# Reading a nanobody's grip on a lipase, one replacement at a time

The target is a triacylglycerol lipase, an enzyme of the family that splits fats. The binder is a nanobody, a single antibody domain that reaches its target mainly through three loops, CDR1, CDR2 and CDR3.

Target, the lipase: MLMLWTFAVLLGAVAGREVCFDKLGCFSDDAPWSGTLDRPLKALPWSPAQINTRFLLYTNENPDNYQLITSDASNIRNSNFRTNRKTRIIIHGFIDKGEENWLSDMCKNMFRVESVNCICVDWKGGSRTTYTQATQNVRVVGAEVALLVNVLQVTDSGLCKIP

Starting binder, the nanobody: QVQLVESGGGLVQAGGSLRLSCAASGRIDSNYAMGWFRQAPGKEREFVAVVMLRDGSTDYAHSVKGRFTISRDNAKNTVYLQMNSLKPEDTAVYYCAVKPPGALSEYDFYWGQGTQVTVSS

Residues are numbered sequentially along each chain as shown, not by an antibody scheme. Structures and binding outcomes alike are computed, and no measurement has confirmed them.

## The site on the lipase

The site mixes greasy and charged patches. Target residues I91 to K97 form a loop with F94 and I95 at its center. Nearby lie the acids E100 and D105, the aromatic rings of W102 and Y131, and the base R128.

In the starting binder, framework residues F37 and F47 cover F94 and I95, while E44 hydrogen-bonds to T132. CDR1 reaches W102, CDR2 spans K97 to N101 and R128, and CDR3 runs from D96 past F94 to Y131.

Each design below changes two binder residues at once. It is compared with the parent, meaning the best design so far, and becomes the new parent only if it is predicted to bind better. Try guessing each outcome before reading on.

## CDR2 at R128 and N101, CDR3 at F94

The first design combines D59L in CDR2 with G102M in CDR3. Binder D59 forms a salt bridge with target R128, and G102 only grazes W102. The predicted change in binding is a large decrease, so the starting binder remains the parent. The model finds no dependable placement for either new side chain. A likely factor is charge: leucine cannot pair with R128 as aspartate does.

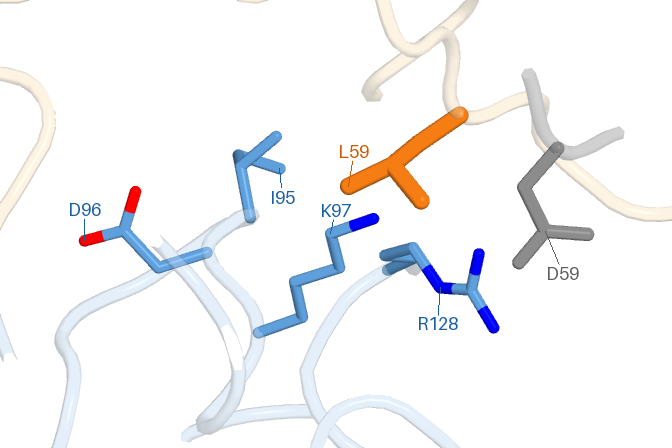
D59L in close-up, with the old side chain gray, the new one orange, and target residues I95, D96, K97 and R128 blue. Each close-up shows one of several predicted models, with close polar atoms joined by dashes; a bond that most other predictions lack is treated as absent in the text.

The next design pairs R54T in CDR2 with F109D in CDR3. Binder R54 rests on target N101, while F109 lies against F94 and I95. With both in place, the binder is predicted to bind the lipase far less readily, and the parent stands. Neither new residue has a trustworthy position. F109D probably hurts by setting a charged group against a greasy patch, though R54T may contribute.

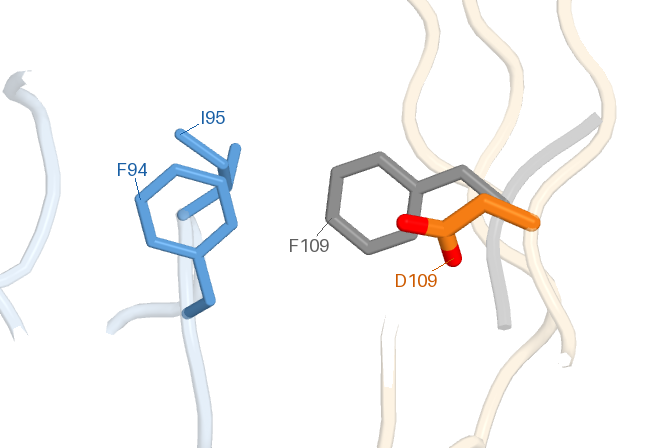
F109D, laid onto the earlier design's pose, near target residues F94 and I95.

## CDR1 at W102, CDR3 from H92 to Y131

Now N31Q in CDR1 joins L104F in CDR3. Binder N31 sits against target W102, and L104 holds F94 through a backbone-to-backbone hydrogen bond. If both were made, binding would probably be improved, by a clear but not large margin, and this design becomes the parent. Q31 stays on W102 and adds a hydrogen bond to D105. F104 keeps the backbone bond and also covers H92 and G93. The larger side chains plausibly help by reaching more of the target, but the two effects cannot be separated.

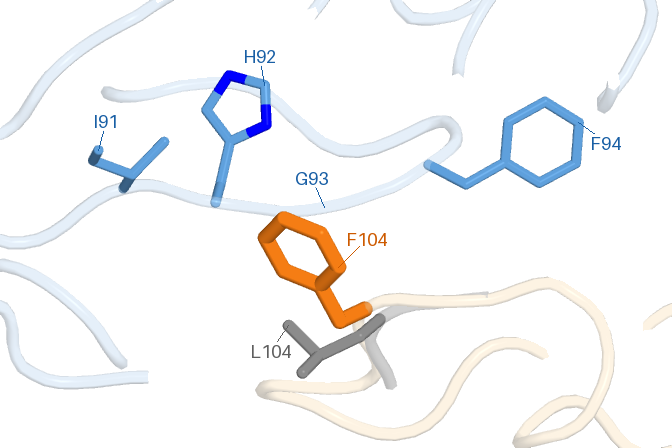
L104F beside target residues I91, H92, G93 and F94.

The next design makes K99A and E106Y, both in CDR3. Binder K99 forms a salt bridge with target D96, and E106 lies against F94 and Y131. This is probably a much worse binder, so the parent is kept. Y106 holds its old neighbors and gains a hydrogen bond to the backbone of T129, but A99 touches only I95. The lost salt bridge is the likeliest cost, since alanine has no charge to offer D96.

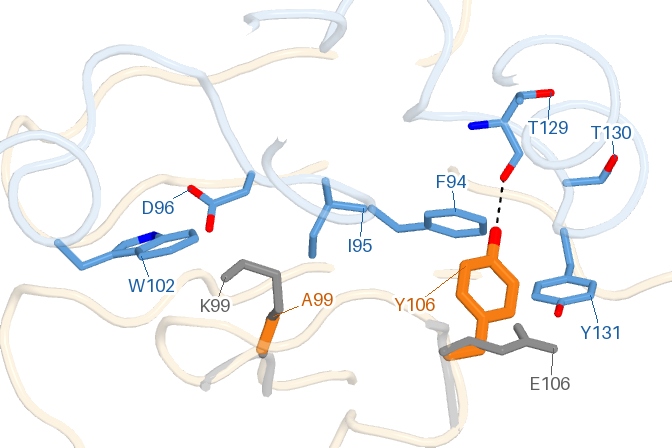
E106Y and K99A with target residues F94, I95, D96, W102, T129, T130 and Y131.

P101V and F109Y follow, again both in CDR3. Binder P101 rests on target W102, and F109 on F94 and I95. Applied to the parent, the pair yields what is predicted to be a far looser binder, and it is not carried forward. The model cannot place either new side chain with confidence, so the contacts offer no explanation. Both changes are modest in size, which makes the scale of the predicted loss notable.

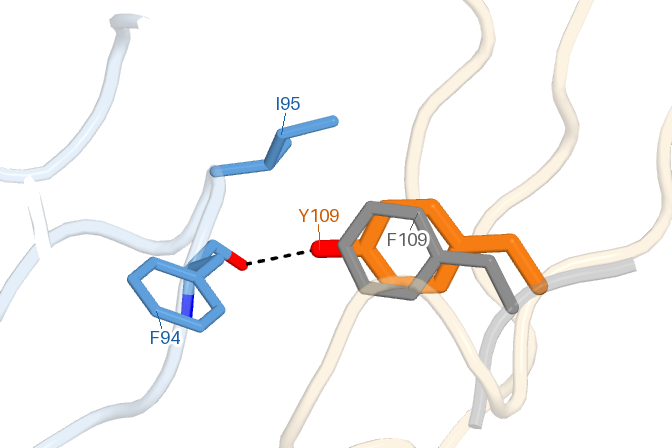
F109Y near target residues F94 and I95.

## CDR2 beside E100 and K97

This design brings together R54S in CDR2 and E106K in CDR3. In the parent, binder R54 touches and hydrogen-bonds to target N101, while E106 lies against F94 and Y131. According to the structural model, the pair increases binding to the target, a plain gain, and the design becomes the parent. S54 now hydrogen-bonds to E100, and K106 keeps both of E106's neighbors, although S57 loses its hydrogen bond to K97. A small polar residue seems to suit the space by E100, but K106 may deserve some of the credit.

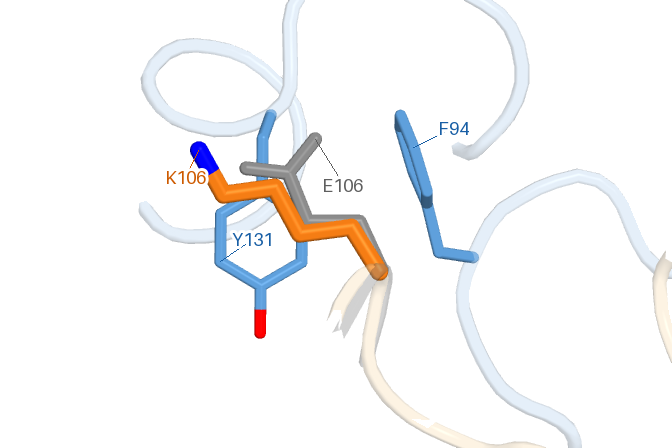
E106K against target residues F94 and Y131.

M52A and D55T both fall in CDR2. Binder M52 covers parts of target K97 and E100. D55 forms a salt bridge with K97, although it also sits near the like-charged E100. The predicted change in binding is a decrease, and the parent stays. A52 only grazes E100 and T55 only grazes N101. S57 regains its hydrogen bond to K97, but S54 loses its own to E100. Losing the negative charge opposite K97 is a reasonable suspect, with the smaller residue 52 another.

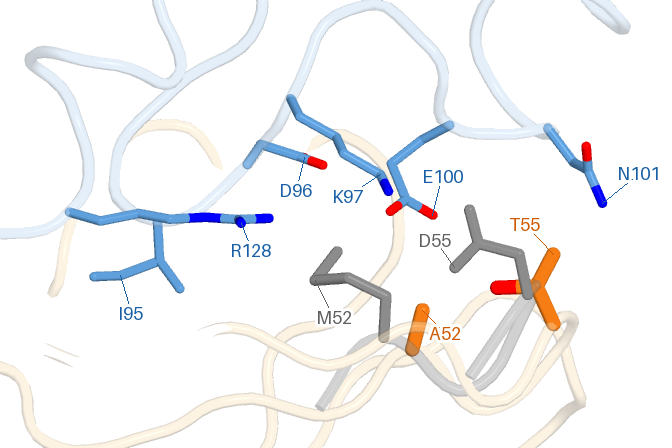
M52A and D55T with target residues I95, D96, K97, E100, N101 and R128.

Position 55 changes again, to glycine, in a design that joins D55G with K106R in CDR3. Binder D55 still has its salt bridge with target K97, and K106 rests on F94 and Y131. The resulting binder is predicted to bind the lipase less readily, so it is set aside. R106 touches the same two residues as K106 did, while G55 has no lasting contact with the target. That points, without proof, to the missing charge at position 55.

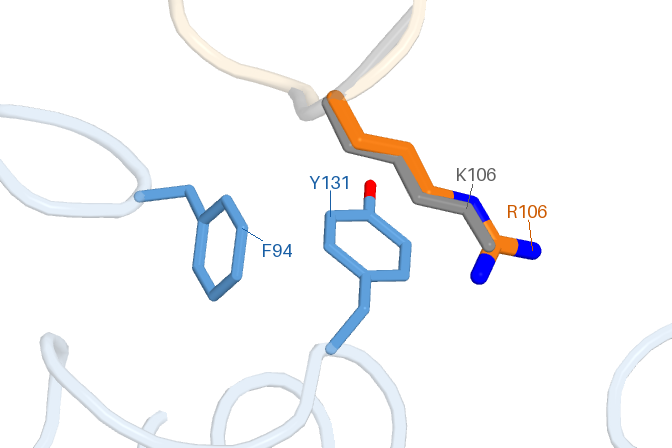
K106R near target residues F94 and Y131.

V50Q and S57D are also CDR2 replacements. Binder V50 sits against target I95 and R128, and S57 lightly touches K97. If both were made, binding would probably be badly compromised, and the parent is retained. Neither new side chain settles into a reliable position. Polar glutamine may be a poor match for greasy I95. The contacts do not show why an acid near K97 fails to compensate.

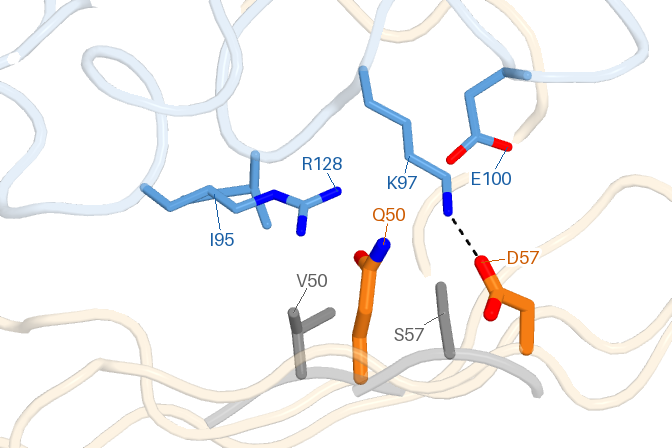
V50Q and S57D with target residues I95, K97, E100 and R128.

## The CDR3 loop and its neighbors

Here G102V and F104Y change CDR3. Binder G102 brushes target D96 and W102. F104 covers H92 and G93 and keeps its backbone bond to F94. This is probably a worse binder, and the parent does not change. Yet V102 now rests on W102, Y104 keeps all of F104's contacts, and the backbone of P101 gains a hydrogen bond to W102. The contacts therefore do not explain the predicted loss.

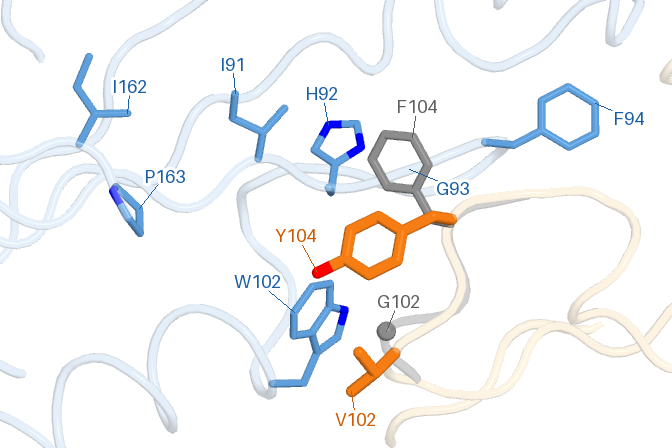
F104Y and G102V with target residues I91, H92, G93, F94, W102, I162 and P163.

Q31V in CDR1 and P101A in CDR3 both alter the contact with target W102. Binder Q31 lies on that ring and hydrogen-bonds to D105, and P101 also rests on W102. Applied to the parent, the pair yields a much looser binder by prediction, so the parent remains. Neither V31 nor A101 keeps a lasting contact, though the neighboring Y32 moves onto W102. One plausible cause is that valine cannot hydrogen-bond to D105 through its side chain, but P101A could matter as much.

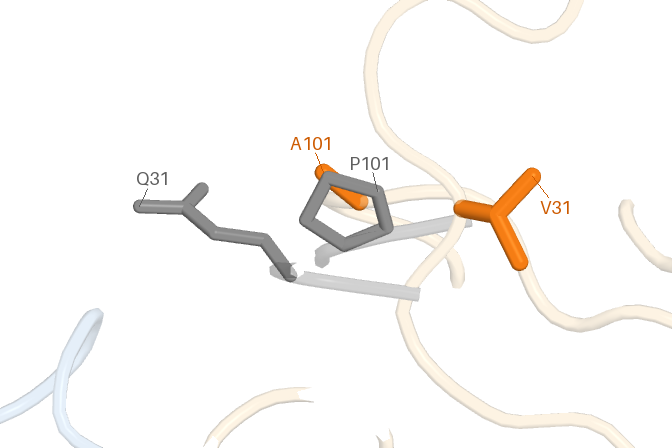
Q31V and P101A, with the old binder laid onto the new pose and no target residue close enough to be drawn.

F109Y returns, this time alongside S105T, also in CDR3. Binder S105 sits against target Y131, and F109 against F94 and I95. According to the structural model, the pair decreases binding to the target, and the parent is kept. Y109 holds its greasy neighbors and adds a hydrogen bond to the backbone of F94, while T105 stays on Y131. Nothing in these contacts accounts for the drop.

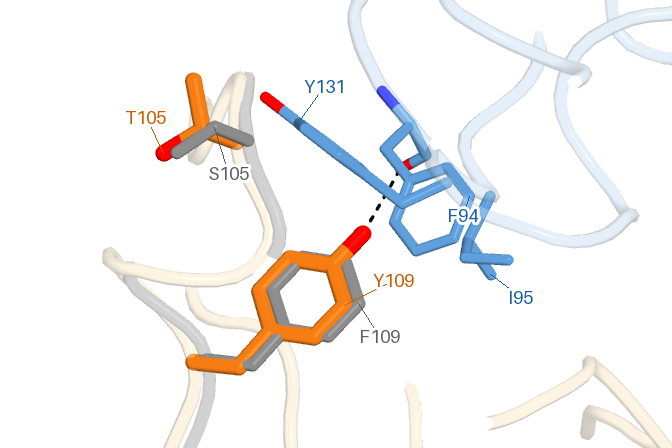
F109Y and S105T with target residues F94, I95 and Y131.

## CDR2 facing E100 and R128

This design combines M52S in CDR2 with F104M in CDR3. Binder M52 lies against target K97 and E100. F104 covers H92 and G93 beside its backbone bond to F94. The predicted change in binding is an increase, of plain size, and the design becomes the parent. S52 hydrogen-bonds to E100, S57 recovers its hydrogen bond to K97, and S54 also touches N101. M104 gives up G93 but keeps H92 and the backbone bond. Swapping a greasy side chain for a polar one beside charged E100 may well help, though F104M is not ruled out as the source.

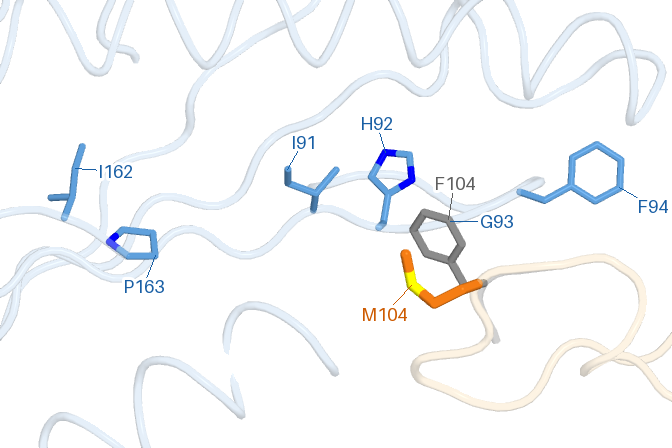
F104M near target residues I91, H92, G93, F94, I162 and P163.

S54T and D59E are both conservative CDR2 replacements. Binder S54 hydrogen-bonds to target E100 and touches N101, and D59 has its salt bridge with R128. The binder carrying both is predicted to bind the lipase far less readily, so the parent stands. T54 keeps S54's contacts. E59 still lies against R128 but loses the salt bridge, perhaps because the longer side chain does not fit as aspartate does.

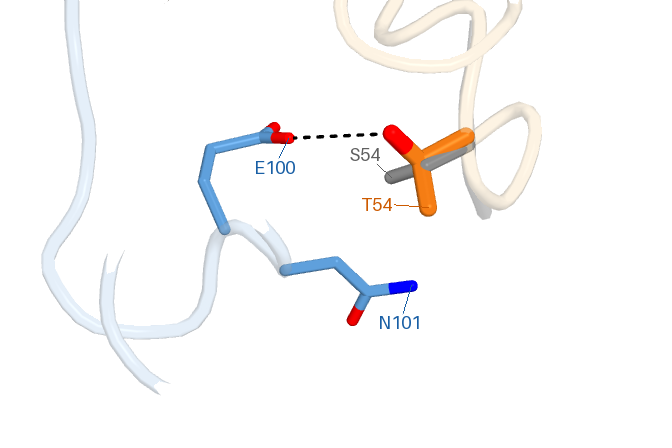
S54T beside target residues E100 and N101.

S52I in CDR2 comes with S105K in CDR3. Binder S52 hydrogen-bonds to target E100, and S105 rests on Y131. If both were made, binding would probably be severely compromised, and the design goes no further. I52 leans on K97 and E100 but cannot hydrogen-bond through its side chain, and S54 loses its bond to E100 as well. K105 remains on Y131. The lost polar contacts at E100 are a likely cause, with S105K an open question.

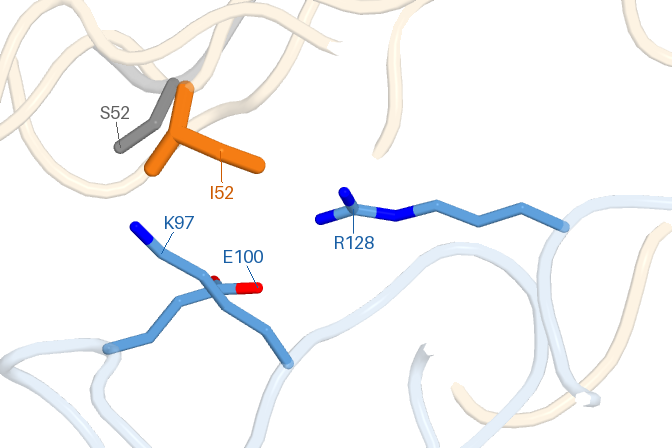
S52I with target residues K97, E100 and R128.

D55S and D59I remove two acids from CDR2. Binder D55 pairs with target K97, and D59 with R128. This is probably a much worse binder, and the parent is unchanged. The model has no dependable position for either new residue. The simplest reading is charge: neither serine nor isoleucine can form a salt bridge with the bases opposite.

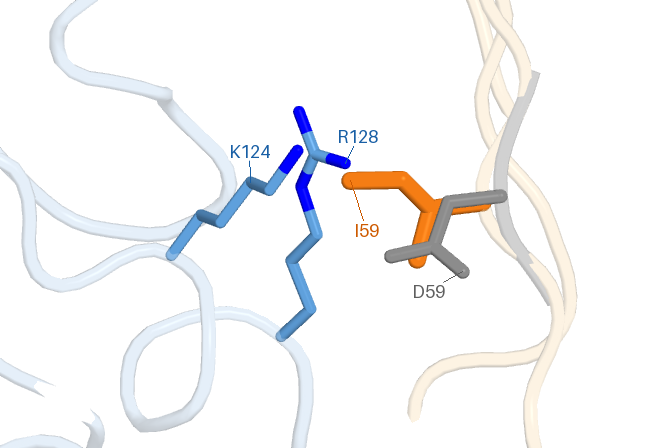
D59I, laid onto the earlier design's pose, near target residues K124 and R128.

S52V and S54T alter the two serines facing E100. Binder S52 and S54 each hydrogen-bond to that target acid, and S54 also touches N101. Applied to the parent, the pair yields a far looser binder by prediction, and the parent stands. V52 shifts to K97, and T54 only brushes E100 and N101. Both hydrogen bonds to E100 are gone, which probably accounts for part of the loss.

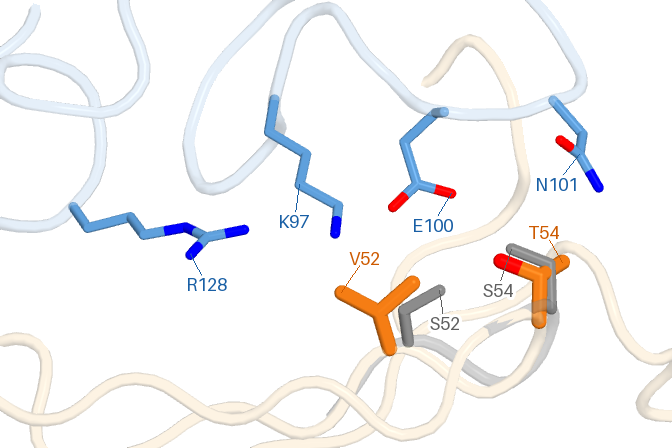
S52V and S54T with target residues K97, E100, N101 and R128.

## The final design

The best design is therefore the one that introduced M52S and F104M. Compared with the starting binder, it carries N31Q, M52S, R54S, L104M and E106K, and its predicted improvement over that start is large.

Final binder: QVQLVESGGGLVQAGGSLRLSCAASGRIDSQYAMGWFRQAPGKEREFVAVVSLSDGSTDYAHSVKGRFTISRDNAKNTVYLQMNSLKPEDTAVYYCAVKPPGAMSKYDFYWGQGTQVTVSS

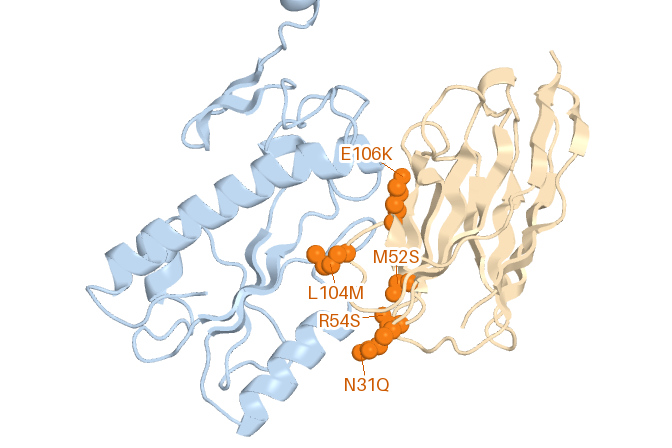
The whole final complex, with the target pale blue, the binder pale orange, and the side chains that differ from the start shown as orange spheres.

## What this target wants from a binder

Above all, the predictions favor matching charges. Aspartate at binder position 59 faces target R128, and every replacement tried there, including glutamate, belongs to a design with a large predicted loss. Aspartate at 55 faces K97, and threonine, glycine and serine all appear in weaker designs. Lysine at 99 answers D96, and its one test, alanine, also coincides with a large loss.

Around E100, the predictions favor small polar side chains. Serine at 52 and 54 arrives in improving designs, while alanine, valine or isoleucine at 52 and threonine at 54 appear in declining ones. In CDR1, glutamine at 31 suits W102 and D105 better than valine appears to.

The greasy center calls for phenylalanine at 109, where both aspartate and tyrosine accompany losses, and probably valine at 50. Position 104 accepts phenylalanine or methionine, both large and hydrophobic. Proline at 101 and glycine at 102 are best left alone, as is serine at 105, though the contacts do not fully explain why. Lysine at 106 appears in the improved designs, but its own contribution is unclear.

What to avoid, then, is losing an acid opposite K97 or R128, placing greasy side chains by E100, or putting charge against F94 and I95. Because every design changed two residues, these are preferences drawn from pairs, not verdicts on single replacements. The framework contacts of F37, E44 and F47 were never varied, so their importance remains untested.